A protein surface made of exposed strand and loop poses an awkward chemical problem. Greasy side chains sit right beside charged ones and bare backbone groups, so a partner must cover the first without stranding the others away from water. The archaeal protein VapC9 offers such a site, mostly near the end of its chain, and the binder here is a 64-residue miniprotein that meets it with two helices.

The target, VapC9: MQTVVLDTNALLMPFEIKMNLDLELKGLLGDFRCVVPGPLIGELKHLDHKYAKAALQLARKYDIVQTTRSGDDAVIDVAIATNGYILTNDKKLRVAARKQQIPLIFLRSSTHLILEPAD

The starting binder: SPMLEFLNRVSIPNYVFFKNSFKYARAQGIDKRIQRFFKRNTRFFAHLTRFLIRKLEEEDAANQ

In silico complex, binder last:
């Protein structure tokens, strides 16, 4: 079973591009679970975005993993703790994840998910 | 693009297949030579996948 750590933009993405996230990840990974860093729940509650409420509802369906840091650091810390992929479309977080040898899933050309191994 | 299609249809699925097969073979205690075969192939397709992603990123940057 593969773990996928979601950041804020990953939780908004299924609503922005009308994607069935679970179906796409099943096709990429087979058996998987999604987790959300705990600090992102607070971020979503205060986010001024068209899909913030839908993204929050989606996030609460998944396992919430508590951590002490926030933002990109929280996502990285949870990915290390769970030995998981980071699903993100943020280029800065993708660079940080590569430096930490964390495998990635990200959206290419606003159309489809790409899996980038670390090892 | 043919390179993107190769990444999606060949490189990524092979990486996932060999990684899962290695984990299964290790968990079942299958012969160590067989485990190494799957681990080596996992590494090969990881490198190929990263190579293809870098090439696609270079292509995207050139087309900006």
């Amino acid at each position: 079973m593969q773990t996928v750590v979601l950041d804020t933009n990953a939780l908004l993405m299924p609503f922005e591009i009308k994607m069935n996230l679970d179906l796409e990840l099943k096709g990429l990974l087979g058996d998987f679970r999604c987790v959300v860093p705990g600090p992102l729940i607070g971020e979503l509650k205060h986010l001024d975005h068209k899909y913030a409420k839908a993204a929050l509802q989606l996030a609460r369906k998944y396992d919430i993993v508590q951590t002490t840091r926030s933002g990109d650091d929280a996502v990285i810390d949870v990915a290390i703790a769970t030995n998981g992929y980071i699903l993100t479309n943020d280029k800065k977080l993708r660079v940080a994840a590569r430096k930490q040898q964390i495998p990635l899933i990200f959206l290419r050309s606003s159309t489809h998910l790409i899996l980038e191994p670390a090892d | 693009s043919p390179m993107l299609e190769f990444l999606n249809r060949v490189s990524i699925p092979n990486y996932v297949f060999f990684k899962n097969s290695f984990k299964y073979a290790r968990a079942q205690g299958i012969d160590k030579r067989i485990q190494r075969f799957f681990k080596r192939n996992t590494r090969f397709f990881a490198h190929l996948t990263r190579f293809l992603i870098r090439k696609l990123e270079e292509e995207d940057a050139a087309n900006q």

All the structures here are computed, and every effect on binding is a prediction drawn from them rather than a measurement. Each mutant is compared with the parent sequence, meaning the best design up to that point, and an edit is carried forward only if it ranks higher.

The first mutant is Y15→M, in helix 1, where the binder's tyrosine rests against target L115 and P117. The edit is predicted to weaken binding severely, and the binder can no longer be placed on the target with confidence. Methionine is hydrophobic but flexible, so it may be a poor substitute for a flat ring lying against proline, though there is no reliable structure to confirm this.

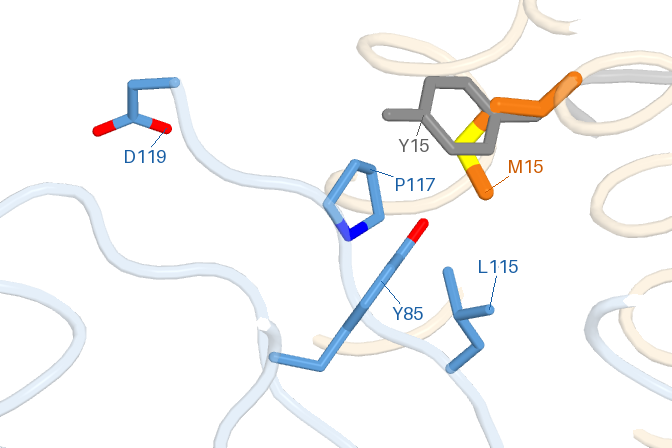
Y15→M is shown near target Y85, L115, P117 and D119, with the old side chain in gray, the new one in orange and the target's residues in blue. Dashes in these pictures mark polar contacts in a single prediction; only those that persist from model to model count as bonds in the text.

In helix 2, T49→I changes a binder threonine that also touches target P117. This mutant ranks lower than the parent sequence. Isoleucine keeps the proline contact and binder I53 now reaches target F106, but binder R50 stops packing against P117. The larger side chain may disturb how its neighbors fit around the proline.

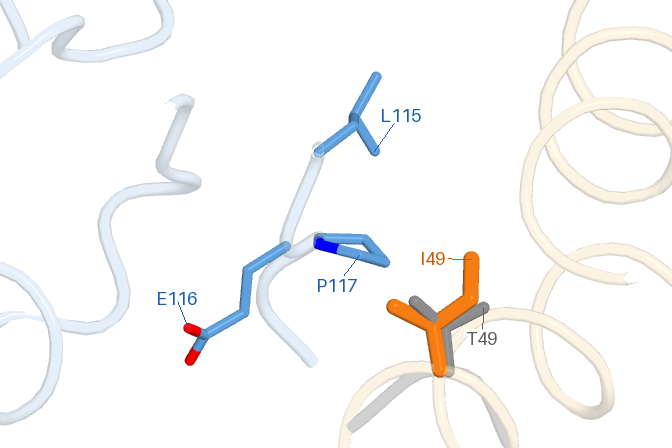
T49→I is shown beside target L115, E116 and P117.

K23→E reverses a charge in helix 1, where the binder's lysine only grazes target Q2. The calculation favors the edit, and E23 enters the parent sequence. The glutamate forms a hydrogen bond with Q2, as does binder K19, although binder L7 loses touch with target I114. Residues 19 and 23 lie about one helical turn apart, so a plausible explanation is that glutamate both engages the glutamine and steadies K19 beside it.

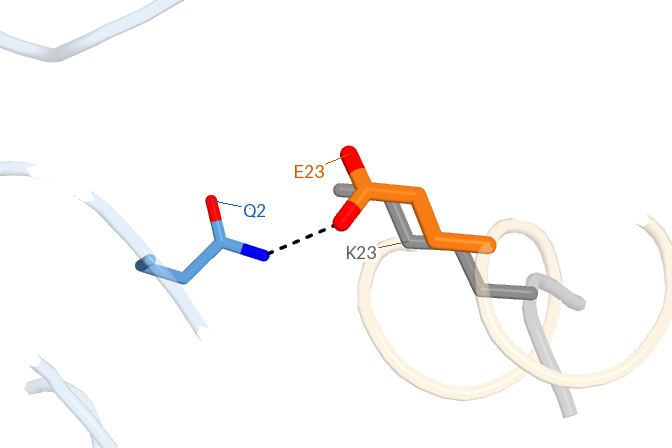
K23→E is shown with target Q2.

E23→R puts a positive charge back at this position, replacing the glutamate that bonds to target Q2. The result is expected to be a weaker binder. Arginine makes its own hydrogen bond to Q2, but the one from binder K19 disappears. That bond is missing with either lysine or arginine at 23, which supports the idea that an acidic neighbor helps position K19.

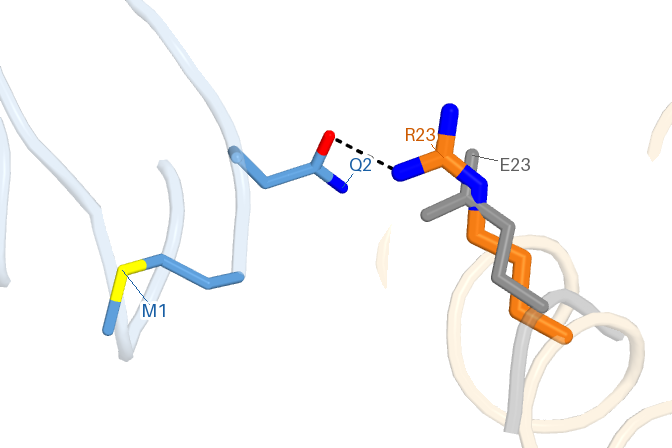
E23→R is shown next to target M1 and Q2.

Binder R50, in helix 2, lies against target P117 and donates a hydrogen bond to the backbone of target A118. The edit R50→M is predicted to destabilize the complex greatly. Methionine preserves the contact with the proline but has no comparable donor. The likely lesson is that covering this loop is not enough, and that a polar hold on its backbone supplies much of the arginine's value.

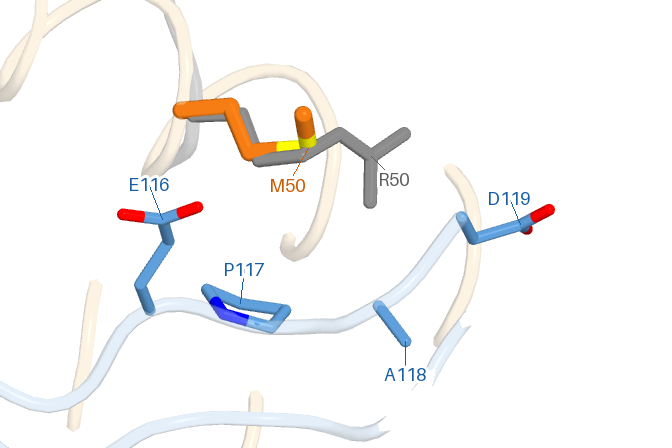
R50→M is shown along target E116, P117, A118 and D119.

Y15→H returns to the binder tyrosine that sits on target L115 and P117. The swap is predicted to strengthen binding, so H15 joins E23 in the parent sequence. Histidine stays on P117 and gives up L115. Farther along the helix, binder K19 settles against target Q2, and binder N20 gains a hydrogen bond to the backbone of target L29. A smaller ring may keep the flat face that methionine lacks while letting helix 1 seat more comfortably.

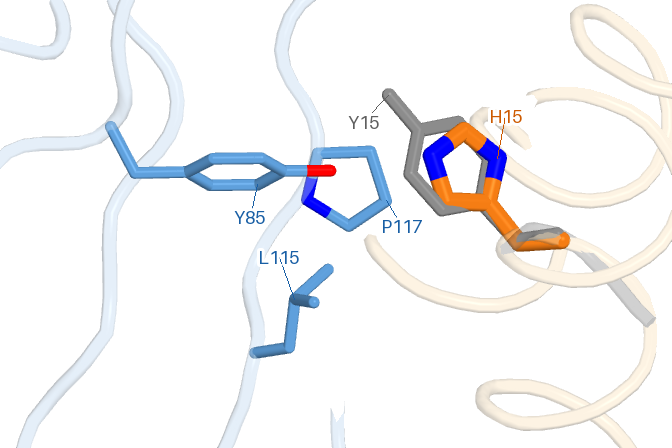
Y15→H is shown among target Y85, L115 and P117.

Near the start of helix 1, L4→I reshapes a binder leucine that contacts target R108 and H112. The ranking hardly moves, and leucine stays. Isoleucine makes no lasting contact with the target, while binder I12 picks up target I114. Either the leucine's contacts are worth little or the new packing makes up for them.

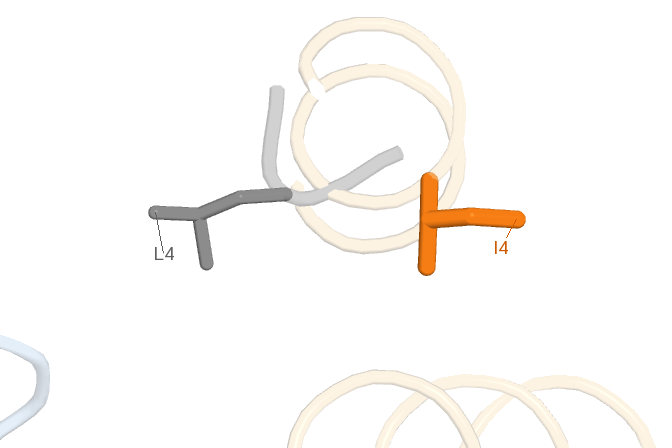
L4→I is shown with the old binder laid onto the new pose and no target residue near enough to draw.

A46→R puts a long, charged side chain in place of a helix 2 alanine that touches target P117. Predicted binding is essentially unchanged, and the edit is not kept. Arginine still meets P117, and salt bridges appear from binder E5 to target R108 and from binder R50 to target E116, along with packing of binder I12 on target I114. Meanwhile, binder L4 and N8 lose their target contacts. The gains and losses appear to cancel.

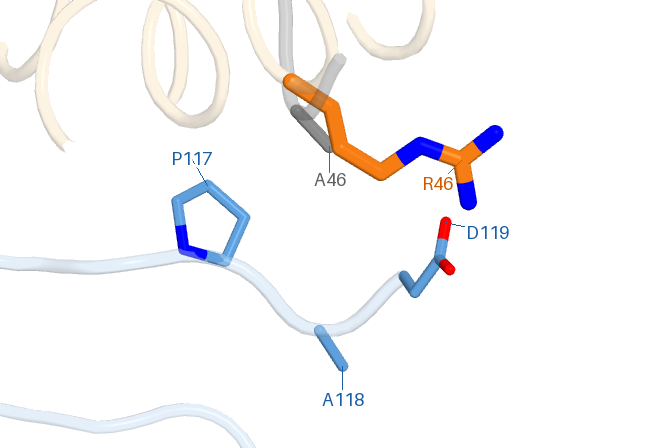
A46→R is shown near target P117, A118 and D119.

With H15→K, the binder ring on target P117 becomes a flexible chain with a positive tip. This mutant ranks far lower, and its modeled position on the target is too uncertain to read contacts from. Tyrosine and histidine both support a defined complex, whereas methionine and lysine do not, suggesting that position 15 needs an aromatic ring. Such rings commonly stack well against proline.

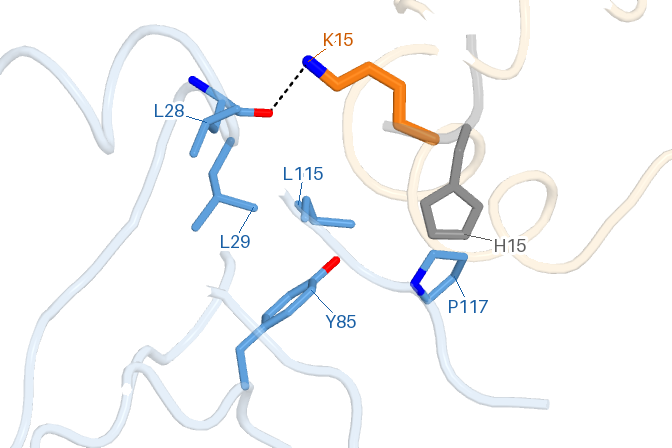
H15→K is shown with target L28, L29, Y85, L115 and P117.

H47→E alters a helix 2 histidine that only brushes target D119. The calculation has no real preference, so the parent sequence stands. Glutamate finds no steady partner, as might be expected at the rim of an interface. Elsewhere, binder A46 reaches D119, and helix 1 trades contacts as it does with A46→R, with E5 and I12 gaining while L4 and N8 lose. The contacts do not explain why this distant edit shifts them.

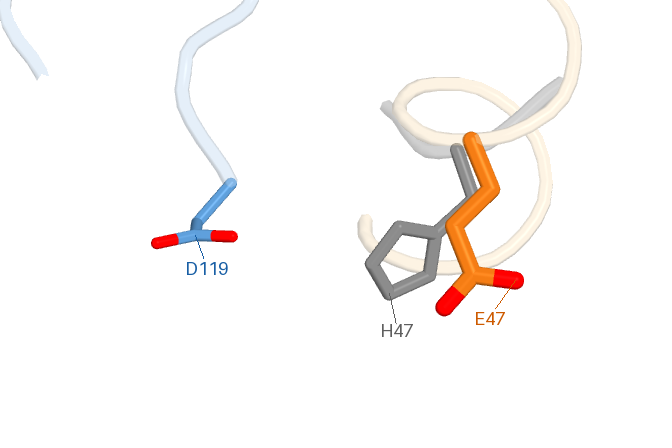
H47→E is shown beside target D119.

Toward the end of helix 2, D60→W replaces the binder aspartate that forms a salt bridge with target R108. The mutant is expected to be a much weaker binder. Tryptophan does lie against the arginine, but the charge pair is gone, as is the bridge from binder E57 to target R94. Binder L4 also leaves R108, and binder N8 loses its bond to target H112. This arginine-rich patch seems to want a compact negative charge more than a broad ring.

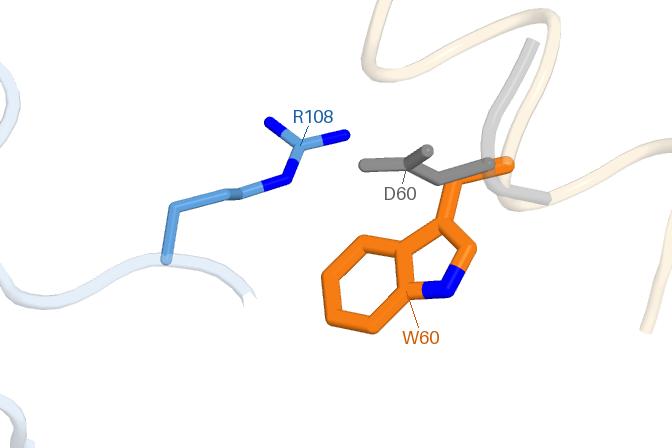
D60→W is shown with target R108.

T49→W introduces tryptophan where the binder's threonine meets target P117. It is strongly disfavored by the calculation, which yields no trustworthy arrangement of the complex. From threonine to isoleucine to tryptophan, the ranking falls as the side chain grows. Limited room beside the proline is the simplest reading, although the loss of threonine's hydroxyl could also matter.

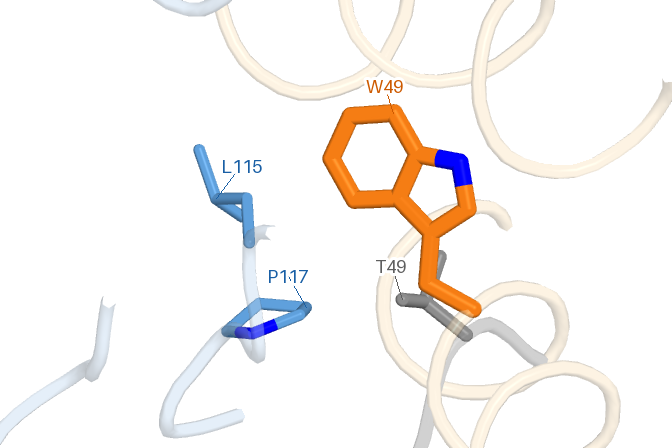
T49→W is shown next to target L115 and P117.

L4→F offers a ring to target R108 and H112 in place of the binder leucine that touches them. Binding is predicted to weaken. Phenylalanine keeps those contacts, and binder I12 and L56 add packing on target I114 and R108, respectively, but the hydrogen bond from binder N8 to H112 is lost. The bulkier ring may fit awkwardly here, and a longer list of contacts need not mean a better design.

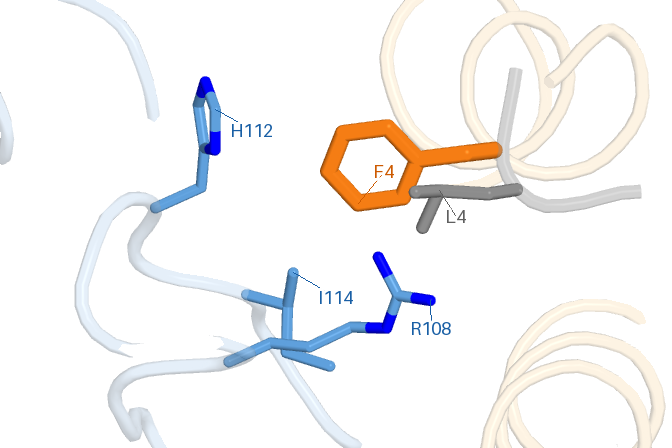
L4→F is shown among target R108, H112 and I114.

The same leucine, still on target R108 and H112, turns polar in L4→Q. This mutant ranks about level with the parent sequence and is set aside. Glutamine hydrogen-bonds to R108, and binder I12, A46 and L56 gain packing contacts while binder K19 loses its packing on target Q2. With leucine, isoleucine and glutamine all comparable, position 4 looks tolerant of anything tried short of a large ring.

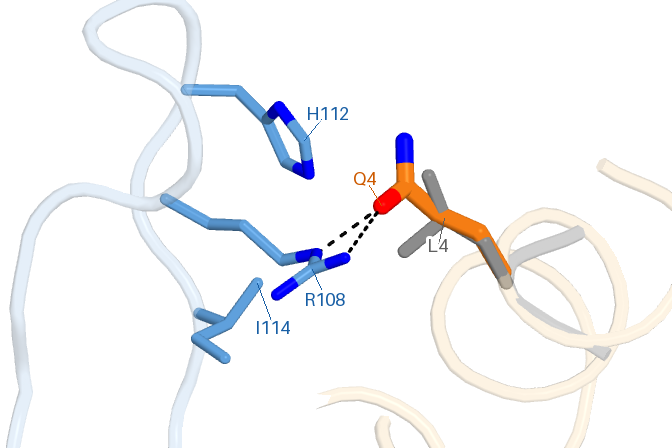
L4→Q is shown near target R108, H112 and I114.

One turn along helix 1, N8→L removes the binder asparagine that hydrogen-bonds to target H112. The edit is predicted to stabilize the complex, and L8 is carried forward with H15 and E23. Leucine settles on target I114, joined by binder I12, while target R108 gains a salt bridge from binder E5 and packing from binder L56. Binder L4 lets go of the target, and binder K19 no longer packs against target Q2. Several of these shifts also occur in mutants that rank no higher, so the likeliest source of the gain is leucine itself covering the hydrophobic I114.

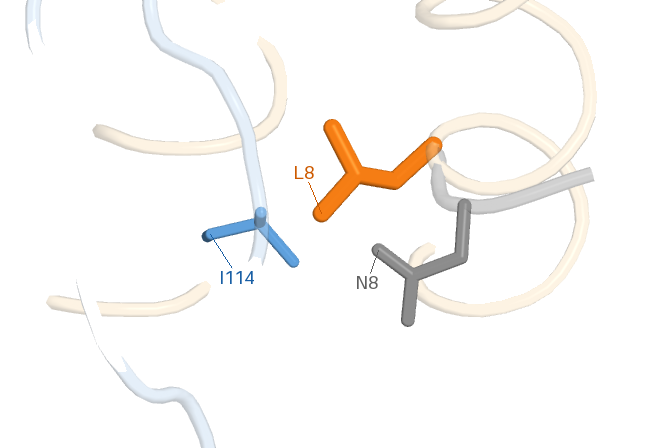
N8→L is shown with target I114, the old binder having been laid onto the new pose.

Q28→K adds a charge at a helix 1 glutamine that has no persistent contact with the target. The predicted effect on binding is negligible, and glutamine is retained. Lysine does not engage the target either, which is probably why the choice matters so little.

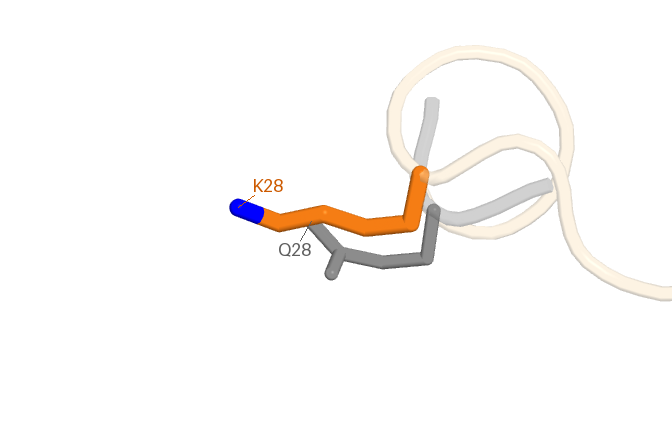
Q28→K is shown with no target residue close enough to appear.

K19→H exchanges a binder lysine, now hydrogen-bonded to target Y85, for a shorter ring. The two designs rank about equally, leaving K19 in place. Histidine bonds to target Q2 instead, while binder E23 loses its own bond to that residue. This looks like a reshuffling of polar partners with no net benefit.

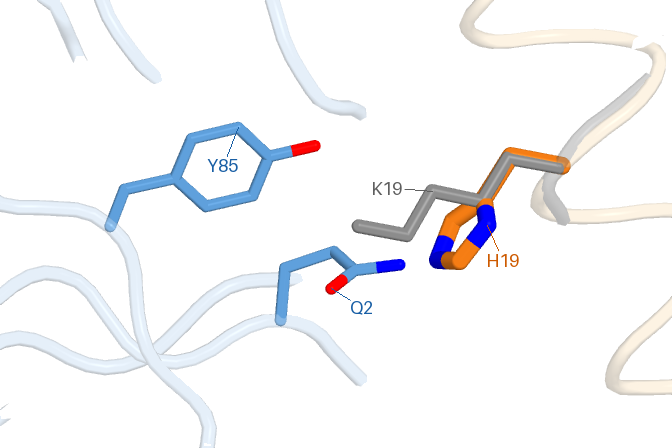
K19→H is shown with target Q2 and Y85.

In helix 2, L56→Y enlarges a binder leucine that leans on target R108. A large loss of binding strength is predicted. Tyrosine keeps that contact and adds a hydrogen bond to target S109, but the salt bridge between binder D60 and R108 breaks. D60→W loses the same bridge and also falls steeply, so this charge pair is probably worth much more than the new hydrogen bond.

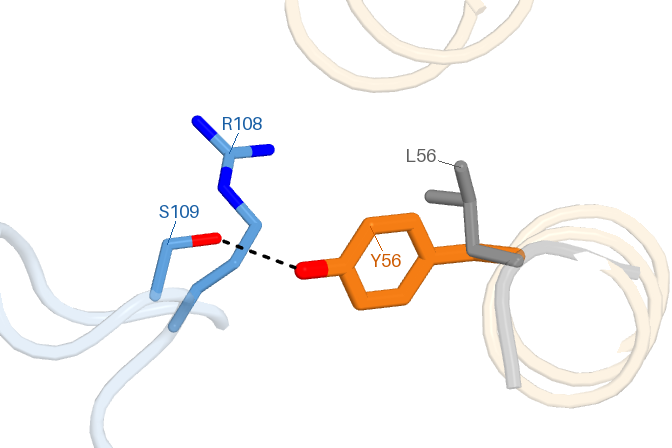
L56→Y is shown beside target R108 and S109.

The best design of the series is N8→L + Y15→H + K23→E. It ranks far higher than the starting binder, and its interface is modeled with confidence.

Its sequence: SPMLEFLLRVSIPNHVFFKNSFEYARAQGIDKRIQRFFKRNTRFFAHLTRFLIRKLEEEDAANQ

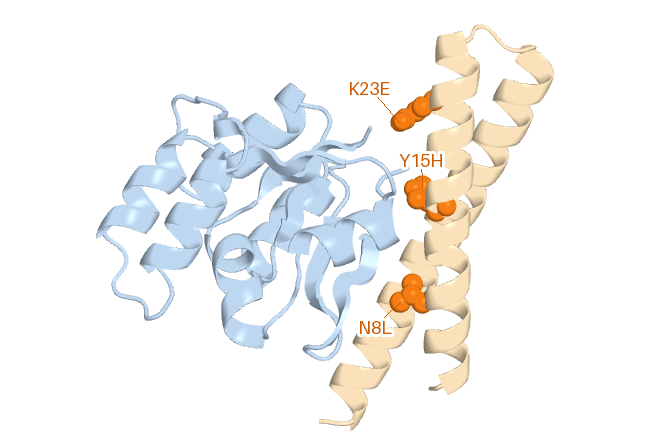
The whole final complex is shown with the target in pale blue, the binder in pale orange and the side chains that differ from the start as orange spheres.

The predictions favor a binder that fits closely around target P117. That means a ring at binder position 15, with histidine preferred to tyrosine, a small residue such as threonine at 49, and arginine at 50 to bond with the loop's backbone. Along the adjoining strand, they favor hydrophobic cover for target I114, supplied by leucine at 8 alongside binder I12 and I53.

Around that center, the calculation prefers matched polar partners: aspartate at binder position 60 for target R108, a leucine at 56 that leaves this pair intact, and glutamate at 23 for target Q2. Binder positions 4, 19, 28, 46 and 47 each accept at least one substitution with little predicted effect. The things to avoid are flexible chains at 15, extra bulk at 49, a purely greasy residue at 50, a positive charge at 23, and large rings at 4, 56 or 60, especially where they cost the salt bridge from binder D60 to target R108.